# Fitting a nanobody to the bacterial protein CL909_00515

A tryptophan stands out on a strand of the target, the bacterial UPF0235 protein CL909_00515, offering its broad ring to the starting nanobody's first binding loop, CDR1.

Target sequence: MSAQNSAFSWQEDKLVLQIFLQPSTSQNEWCGRHDGRIRLRVTAPPIDNQANVECVKFLAKSLKTAKTNVSVIRGQTSRAKTVEVLNPDPDCWQKILTELVAD

Starting nanobody: QVKLEESGGGSVQTGGSLRLTCAASGRYFRVYLMGWFRQAPGKEREFVSGILFDGKTTGYADSVKGRFTISRDNAKNTVDLQMNSLKPEDTAIYYCAASSSLDLSELEENVNYWGQGTQVTVSS

Here is the predicted structure of the unmutated complex.
């Protein structure tokens, strides 16, 4: 169904992101879309949960929310992840969305 | 949660104009795709128009192109539909819709919130 292909959705005040995580890159960045997911690059390698920790840290910073408000809920050992973000800053998220759409 | 409330409906003669307004509540209005749908008696609800969060990228059903204009004001949390050159076949209940989709082409299948609807009646 089309809702299951959305790169993001909301559950009450939680932003739910469908991420394709690309580890071991030169910088953390939001990189458009990949296969119906938001592509996210992180500097950390894909070992011992390090990429997940960096993903959580980067998302929290990007959306001006606490790291404890960001949780990987699906895909812990996969590049395709589902991440929940509580209380994201709406201006920060709008800016990111605008860049993703222009991609 | 987003709550949507439509206003501006009413009755007009063929060729007339109406402006619908959707007032939205919620902290995250500016991150939703917004749109208008309509439902005539005995028919399925159909897409009328949509607008991205940038306020510039718009889409219209073929039956309303050139006559209807959608706009949004993220500071006021409103979406408007200016309807000109109205025809009897435009008679319907008009619904405001909000979606977390990234693409207007997917808006019809990804509506997260609906308004209650406002009646538009166009007489001959």
């Amino acid at each position: 169904m089309s809702a299951q292909n959305s790169a993001f959705s909301w559950q009450e005040d939680k932003l739910v992101l469908q991420i394709f995580l690309q580890p071991s890159t030169s910088q953390n960045e939001w990189c458009g879309r990949h296969d119906g997911r938001i592509r996210l690059r992180v500097t950390a390698p894909p070992i011992d949960n390090q990429a997940n920790v960096e993903c959580v840290k980067f998302l929290a910073k990007s959306l001006k929310t606490a790291k404890t408000n960001v949780s990987v809920i699906r895909g812990q050992t996969s590049r395709a992840k589902t991440v929940e973000v509580l209380n994201p800053d709406p201006d920060c998220w709008q800016k990111i969305l605008t860049e993703l759409v222009a991609d | 949660q987003v709550k949507l409330e439509e206003s501006g409906g009413g009755s007009v003669q063929t060729g007339g104009s109406l402006r619908l307004t959707c007032a939205a509540s919620g902290r995250y209005f500016r991150v939703y795709l917004m749109g208008w749908f309509r439902q005539a008696p005995g028919k399925e609800r159909e897409f009328v128009s949509g607008i991205l969060f940038d306020g510039k990228t718009t889409g219209y059903a073929d039956s309303v192109k050139g006559r209807f204009t959608i706009s949004r004001d993220n500071a006021k949390n409103t979406v408007d539909l200016q309807m000109n050159s109205l025809k009897p076949e435009d008679t319907a209940i008009y619904y405001c819709a909000a979606s977390s989709s990234l693409d207007l082409s997917e808006l019809e299948e990804n509506v997260n919130y609906w308004g209650q609807g406002t009646q538009v009646t166009v007489s001959s």

All structures and outcomes here are computed predictions, and none comes from an experiment. Residues are numbered sequentially along each chain, without an antibody numbering scheme.

That tryptophan, Trp10, meets the binder's Tyr28, Val31 and Tyr32. Binder Phe53 rests against a target helix at Leu97 and Val101, while binder Leu102 reaches target Phe8 and Arg33. Each candidate carries replacements in the nanobody and is compared with the parent, the best design so far.

## Ser100 to Gly

Problem: What happens when Ser100 in CDR3 becomes Gly?

Solution: Predicted binding is about unchanged, and the parent stays. Serine lies against target Phe8 and hydrogen-bonds to its backbone, whereas glycine only grazes Phe8 and Trp10. New hydrogen bonds from binder Gln1 and Tyr113 to target Asp13 and Glu12, respectively, may compensate.

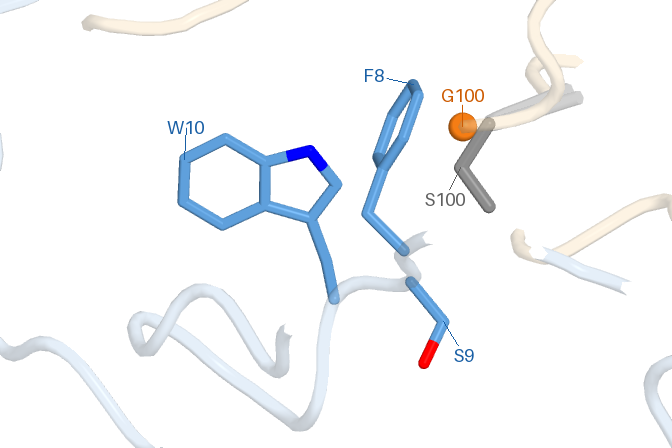
Ser100 to Gly, with the old side chain in gray, the new residue in orange, and target Phe8, Ser9 and Trp10 in blue. In every panel, a dashed line is a polar contact in that particular model; the text goes by what most predictions agree on, which may be fewer bonds.

## Arg27 to Trp, Tyr28 to Ile, Phe53 to Val

Problem: How do Arg27 to Trp and Tyr28 to Ile in CDR1 fare alongside Phe53 to Val in CDR2?

Solution: They leave predicted binding much the same and are not kept. Trp27 takes over the contact with target Pro90, and Val53 still reaches target Leu97 and Val101. Ile28 retains target Trp10 but loses Pro88 and Pro90. Gains elsewhere, including binder Asp54 against target Val101, may balance that loss.

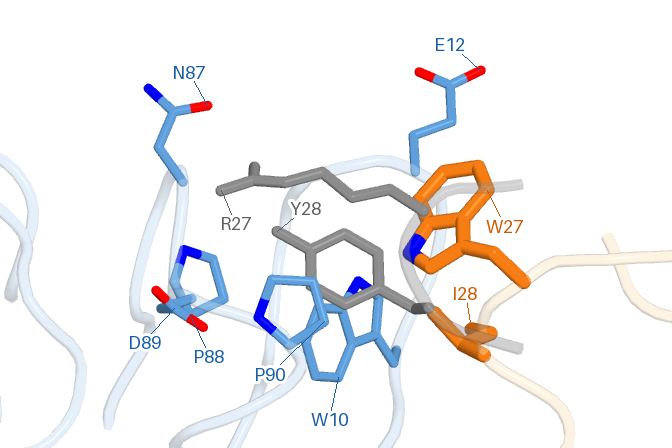
Tyr28 to Ile and Arg27 to Trp beside target Trp10, Pro88 and Pro90.

## Ser99 to Ala

Problem: Does changing Ser99 to Ala in CDR3 matter?

Solution: It is predicted to boost binding, and this candidate becomes the parent. Neither residue has a lasting contact with the target, but binder Leu102 now also meets target Leu100. The benefit may be indirect, with removal of the hydroxyl letting the loop settle differently.

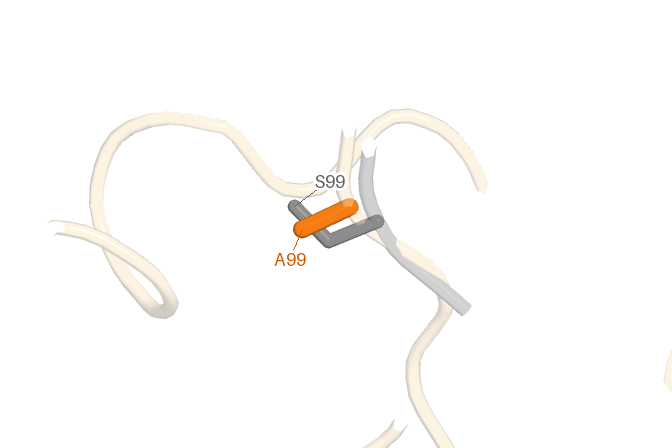
Ser99 to Ala, with no target residue near enough to be drawn.

## Arg27 to Val, Val31 to Ile, Ser100 to Met

Problem: What follows from combining Arg27 to Val, Val31 to Ile and Ser100 to Met?

Solution: The combination is predicted to diminish binding and is dropped. Ile31 touches the same residues as valine, and Met100 spreads onto target Ser9 and Trp10. However, Val27 leaves target Pro90, and binder Tyr28 loses both its packing and its hydrogen bond at target Pro88. A disturbed CDR1 may outweigh the added contact, although no single replacement can be blamed.

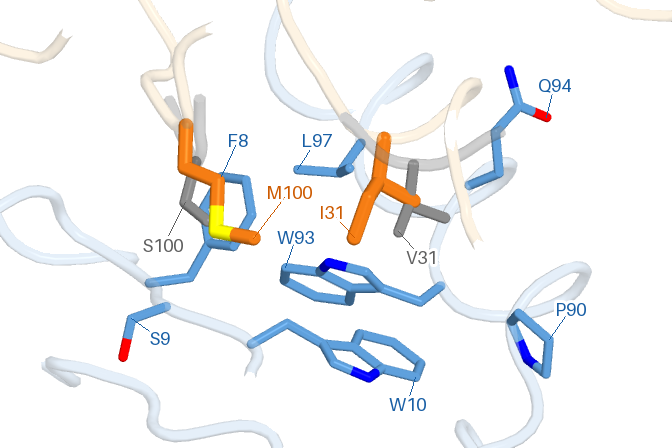
Val31 to Ile and Ser100 to Met with target Phe8, Trp10, Trp93 and Leu97.

## Tyr28 to Arg, Val31 to Asn, Leu102 to Pro

Problem: How does the binder respond to Tyr28 to Arg and Val31 to Asn in CDR1, plus Leu102 to Pro in CDR3?

Solution: This candidate is predicted to diminish binding greatly, so the parent stands. The original side chains cover nonpolar target residues including Phe8, Trp10, Pro88 and Leu97. The candidate cannot be placed reliably, leaving its contacts unknown. Polar groups plausibly suit that surface poorly, and proline may also distort CDR3.

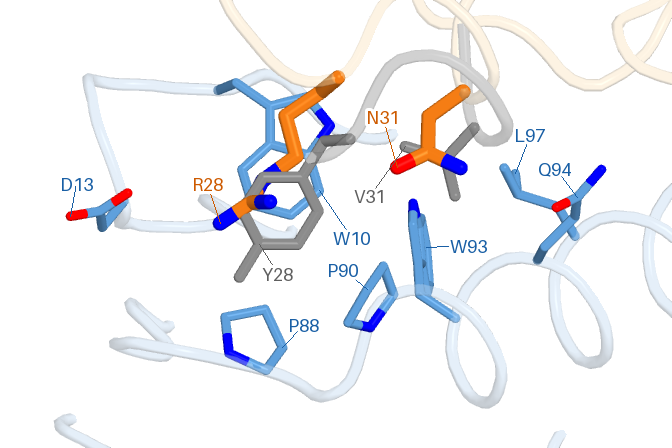
Val31 to Asn and Tyr28 to Arg with target Trp10, Pro88, Pro90 and Trp93.

## Ser100 to Ala

Problem: What is the effect of Ser100 to Ala?

Solution: Alanine is predicted to diminish binding, and serine stays. Contact with target Phe8 survives, but the backbone hydrogen bond to target Ser6 disappears, and binder Arg30 slips off target Pro90. Since glycine is tolerated in an earlier parent, the missing hydroxyl is an incomplete explanation, and loop shape may contribute.

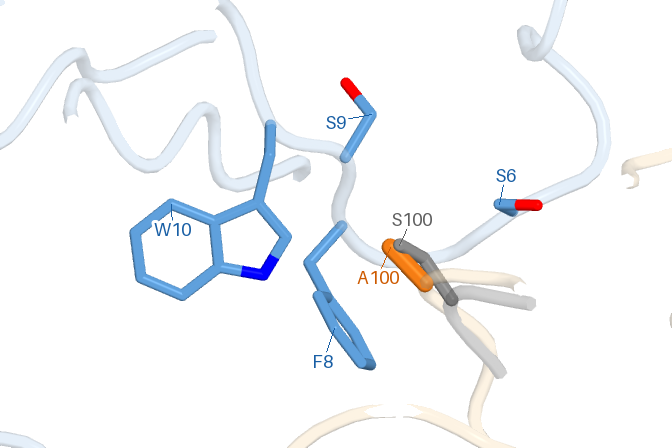
Ser100 to Ala near target Ser6, Phe8, Ser9 and Trp10.

## Val31 to Thr, Phe53 to Tyr

Problem: Val31 to Thr and Phe53 to Tyr each introduce a hydroxyl. What results?

Solution: Together they are predicted to boost binding, and both enter the parent. Thr31 keeps target Trp93 and Gln94 while exchanging Trp10 and Leu97 for Pro90. Tyr53 loses target Thr98 but preserves Leu97, Val101 and a backbone hydrogen bond to Gln94. Threonine, shaped like valine but more polar, may suit the surroundings of Gln94, though the contacts reveal no clear cause and neither replacement is tested alone.

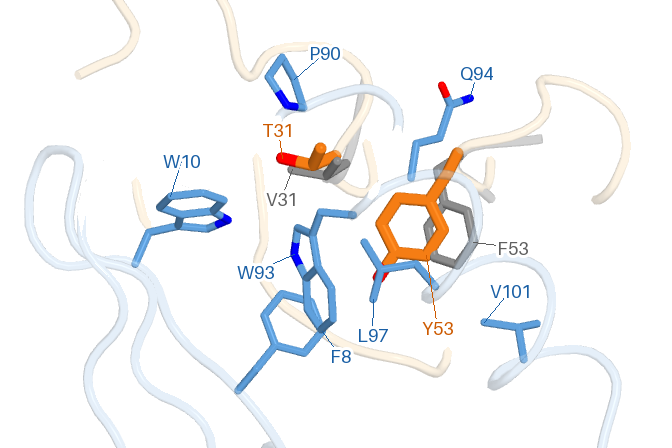
Val31 to Thr and Phe53 to Tyr with target Pro90, Trp93, Gln94, Leu97 and Val101.

## Tyr28 to Phe

Problem: Tyr28 to Phe removes only a hydroxyl from CDR1. How does the candidate compare?

Solution: The replacement is predicted to diminish binding and is set aside. The ring still lies against target Trp10, Pro88 and Pro90, but the hydrogen bond to the Pro88 backbone is gone, as is contact with target Asp13. The hydroxyl probably helps fix the ring in place.

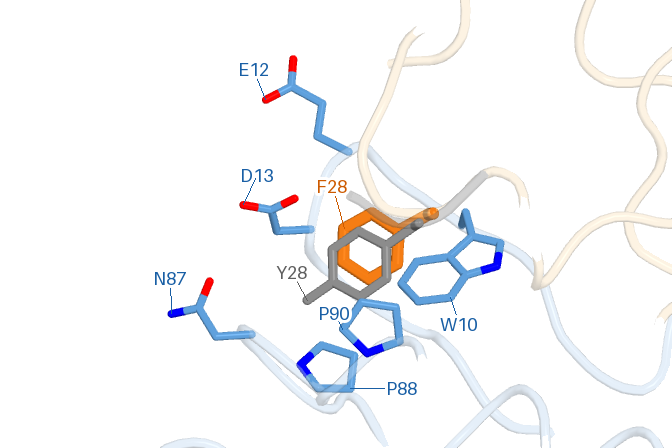
Tyr28 to Phe among target Trp10, Asp13, Pro88 and Pro90.

## Tyr32 to Phe, Leu52 to Ile, Tyr53 to Phe

Problem: What comes of Tyr32 to Phe in CDR1 with Leu52 to Ile and Tyr53 to Phe in CDR2?

Solution: A boost in binding is predicted, and all three are carried forward. Phe32 and the restored Phe53 keep the contacts of the tyrosines they replace. Ile52 withdraws from target Val101, while binder Leu102 gains target Leu97 and Leu100. Fuller burial of that leucine could explain the gain, but the credit belongs to the set.

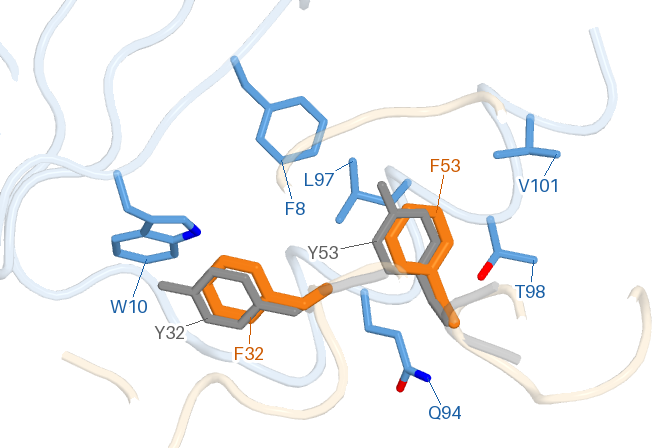
Tyr53 to Phe and Tyr32 to Phe with target Trp10, Gln94, Leu97 and Val101.

## Tyr28 to Thr

Problem: How does Tyr28 to Thr, a move to a short branched side chain, turn out?

Solution: Threonine is predicted to diminish binding, so tyrosine remains. It touches target Trp10 but loses Pro88, Pro90 and the backbone hydrogen bond, presumably for lack of reach. A new hydrogen bond from binder Thr31 to target Trp10 apparently does not make up the difference.

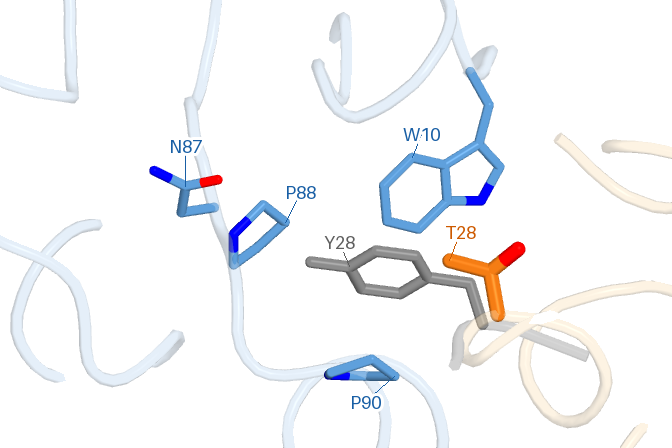
Tyr28 to Thr beside target Trp10, Asn87, Pro88 and Pro90.

## Glu108 to Arg

Problem: Glu108 to Arg reverses a charge in CDR3. What does that do?

Solution: Predicted binding holds about level, and the parent is retained. Neither side chain engages the target steadily, which probably explains why the charge matters so little.

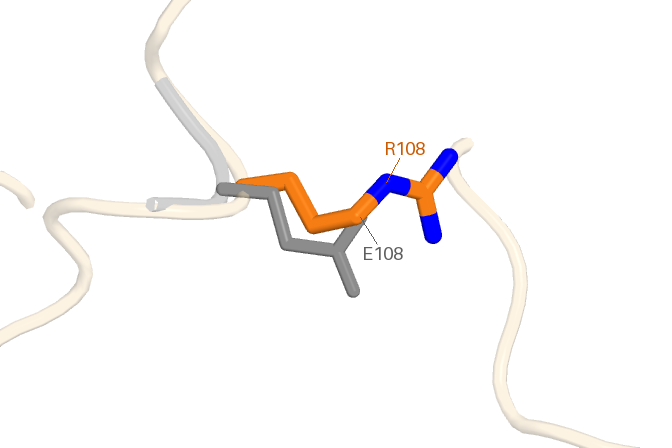
Glu108 to Arg, with the target too distant to appear.

## Leu102 to Tyr

Problem: What happens when Leu102 in CDR3 becomes Tyr?

Solution: This replacement is predicted to diminish binding and is not adopted. Leucine nestles among target Phe8, Arg33, Leu97, Leu100 and Val101. Tyrosine adds target Ala7 and a hydrogen bond to Arg33, but gives up Leu97 and Leu100. The nonpolar fit against the helix seems worth more than the new polar bond.

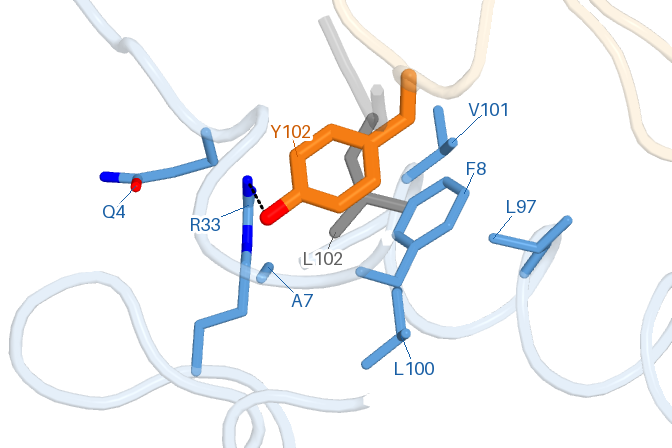
Leu102 to Tyr with target Ala7, Phe8, Arg33, Leu97 and Leu100.

## Arg27 to Asn, Leu102 to Glu

Problem: How does a candidate with Arg27 to Asn and Leu102 to Glu fare?

Solution: The pair is predicted to diminish binding sharply and is discarded. Asn27 loses arginine's hydrogen bond to target Asn87 and merely brushes Pro90. Glu102 keeps target Phe8 and forms a salt bridge with Arg33, yet abandons Leu97, Leu100 and Val101. A carboxylate is costly to bury, so it likely suits this patch poorly, though Asn27 may share the blame.

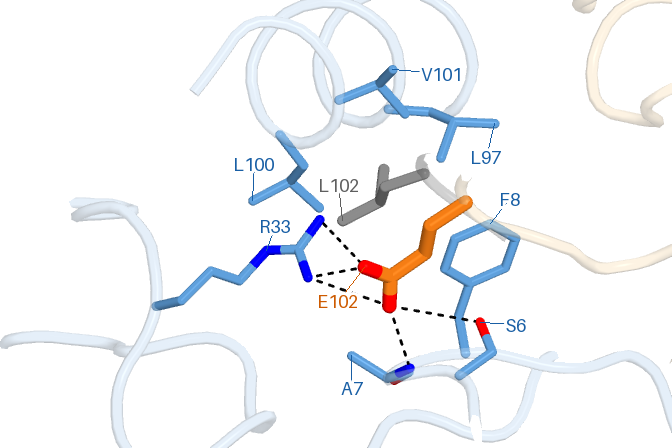
Leu102 to Glu with target Phe8, Arg33, Leu97, Leu100 and Val101.

## Tyr28 to Phe in the Phe32 parent

Problem: With Phe32, Ile52 and Phe53 in the parent, what does Tyr28 to Phe do?

Solution: Once again it is predicted to diminish binding, and tyrosine stays. The ring's packing persists without the hydrogen bond to target Pro88. Although binder Arg27 and Thr31 gain contacts, the same outcome in two parents strengthens the case for the hydroxyl.

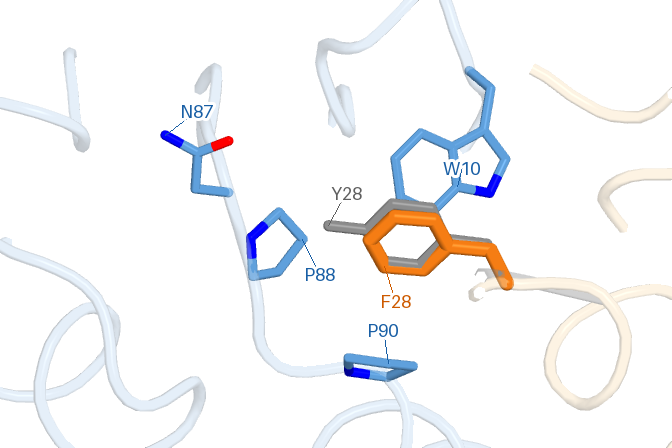
Tyr28 to Phe near target Trp10, Asn87, Pro88 and Pro90.

## Phe53 to Val

Problem: What is the result of Phe53 to Val on its own?

Solution: Little change in binding is predicted, so Phe53 is kept. Valine preserves target Leu97 and the backbone hydrogen bond to Gln94 but loses Val101, which binder Ile52 now covers. Binder Leu102 loses target Leu97, while binder Asp103 gains a salt bridge to target Arg33. These shifts may roughly cancel.

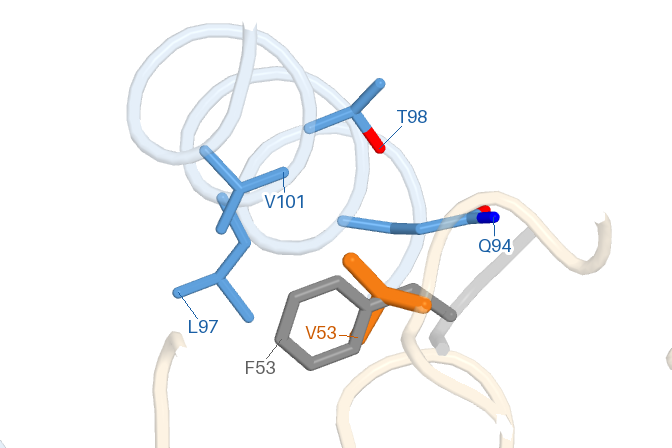
Phe53 to Val beside target Gln94, Leu97, Thr98 and Val101.

## Tyr28 to Asn, Ser101 to Asn, Tyr113 to Trp

Problem: What follows when Tyr28 to Asn joins the CDR3 replacements Ser101 to Asn and Tyr113 to Trp?

Solution: The set is predicted to diminish binding severely and is rejected. No dependable bound arrangement emerges. In the parent, Ser101 and Tyr113 only skim the target, while Tyr28 spans target Trp10, Pro88 and Pro90. Its removal is therefore the likeliest cause, though an unproven one.

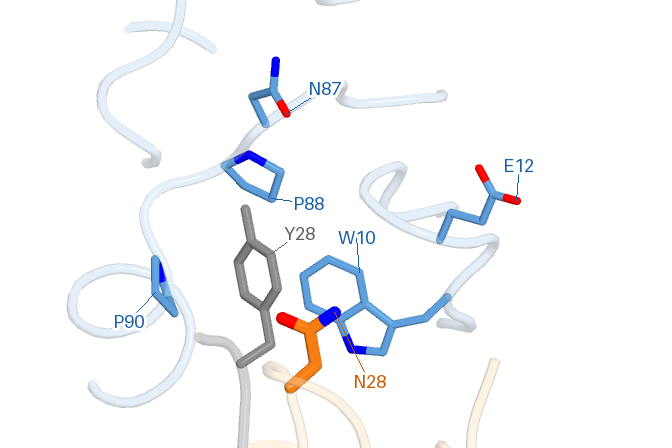
Tyr28 to Asn with target Trp10, Glu12, Pro88 and Pro90.

## Arg30 to Lys, Ser101 to Thr, Asn112 to Asp

Problem: How does Arg30 to Lys in CDR1 perform with Ser101 to Thr and Asn112 to Asp in CDR3?

Solution: Binding is predicted to stay about the same, and the parent stands. Lysine, also positively charged, maintains the salt bridge to target Asp91 and the backbone hydrogen bond to Gln94, and adds packing against Pro90 and Asp91. Binder positions 101 and 112 remain at the fringe of the interface.

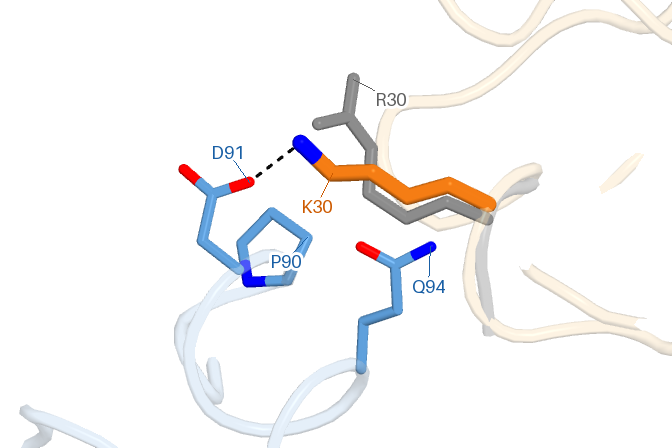
Arg30 to Lys next to target Pro90, Asp91 and Gln94.

## What this target wants from a binder

The best design carries Val31 to Thr, Tyr32 to Phe, Leu52 to Ile and Ser99 to Ala. Together these are predicted to boost binding greatly over the start, with moderate confidence in the modelled interface.

Final nanobody: QVKLEESGGGSVQTGGSLRLTCAASGRYFRTFLMGWFRQAPGKEREFVSGIIFDGKTTGYADSVKGRFTISRDNAKNTVDLQMNSLKPEDTAIYYCAAASSLDLSELEENVNYWGQGTQVTVSS

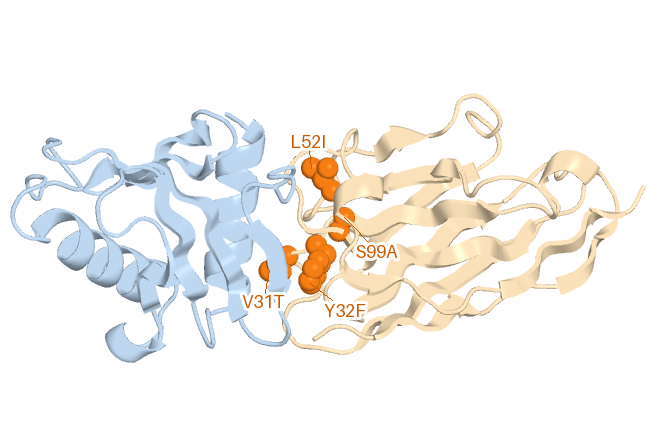
The final complex, with the target in pale blue, the binder in pale orange and side chains that differ from the start as orange spheres.

The predictions most clearly favor tyrosine at binder position 28 and leucine at 102. The tyrosine lays its ring against target Trp10, Pro88 and Pro90 and hydrogen-bonds to the Pro88 backbone. The leucine fills the nonpolar patch between target Phe8 and the helix bearing Leu97, Leu100 and Val101.

Around them, the favored binder has a positive side chain at 30 facing target Asp91, an aromatic ring at 32 against target Trp10, and a nonpolar residue at 53, where valine does about as well as phenylalanine. Alanine is preferred at 99, and serine over alanine at 100. Thr31 and Ile52 are supported only in combination with other replacements.

The predictions argue against shortening Tyr28 or removing its hydroxyl, and against trading the nonpolar fit of Leu102 for a hydrogen bond or salt bridge to target Arg33.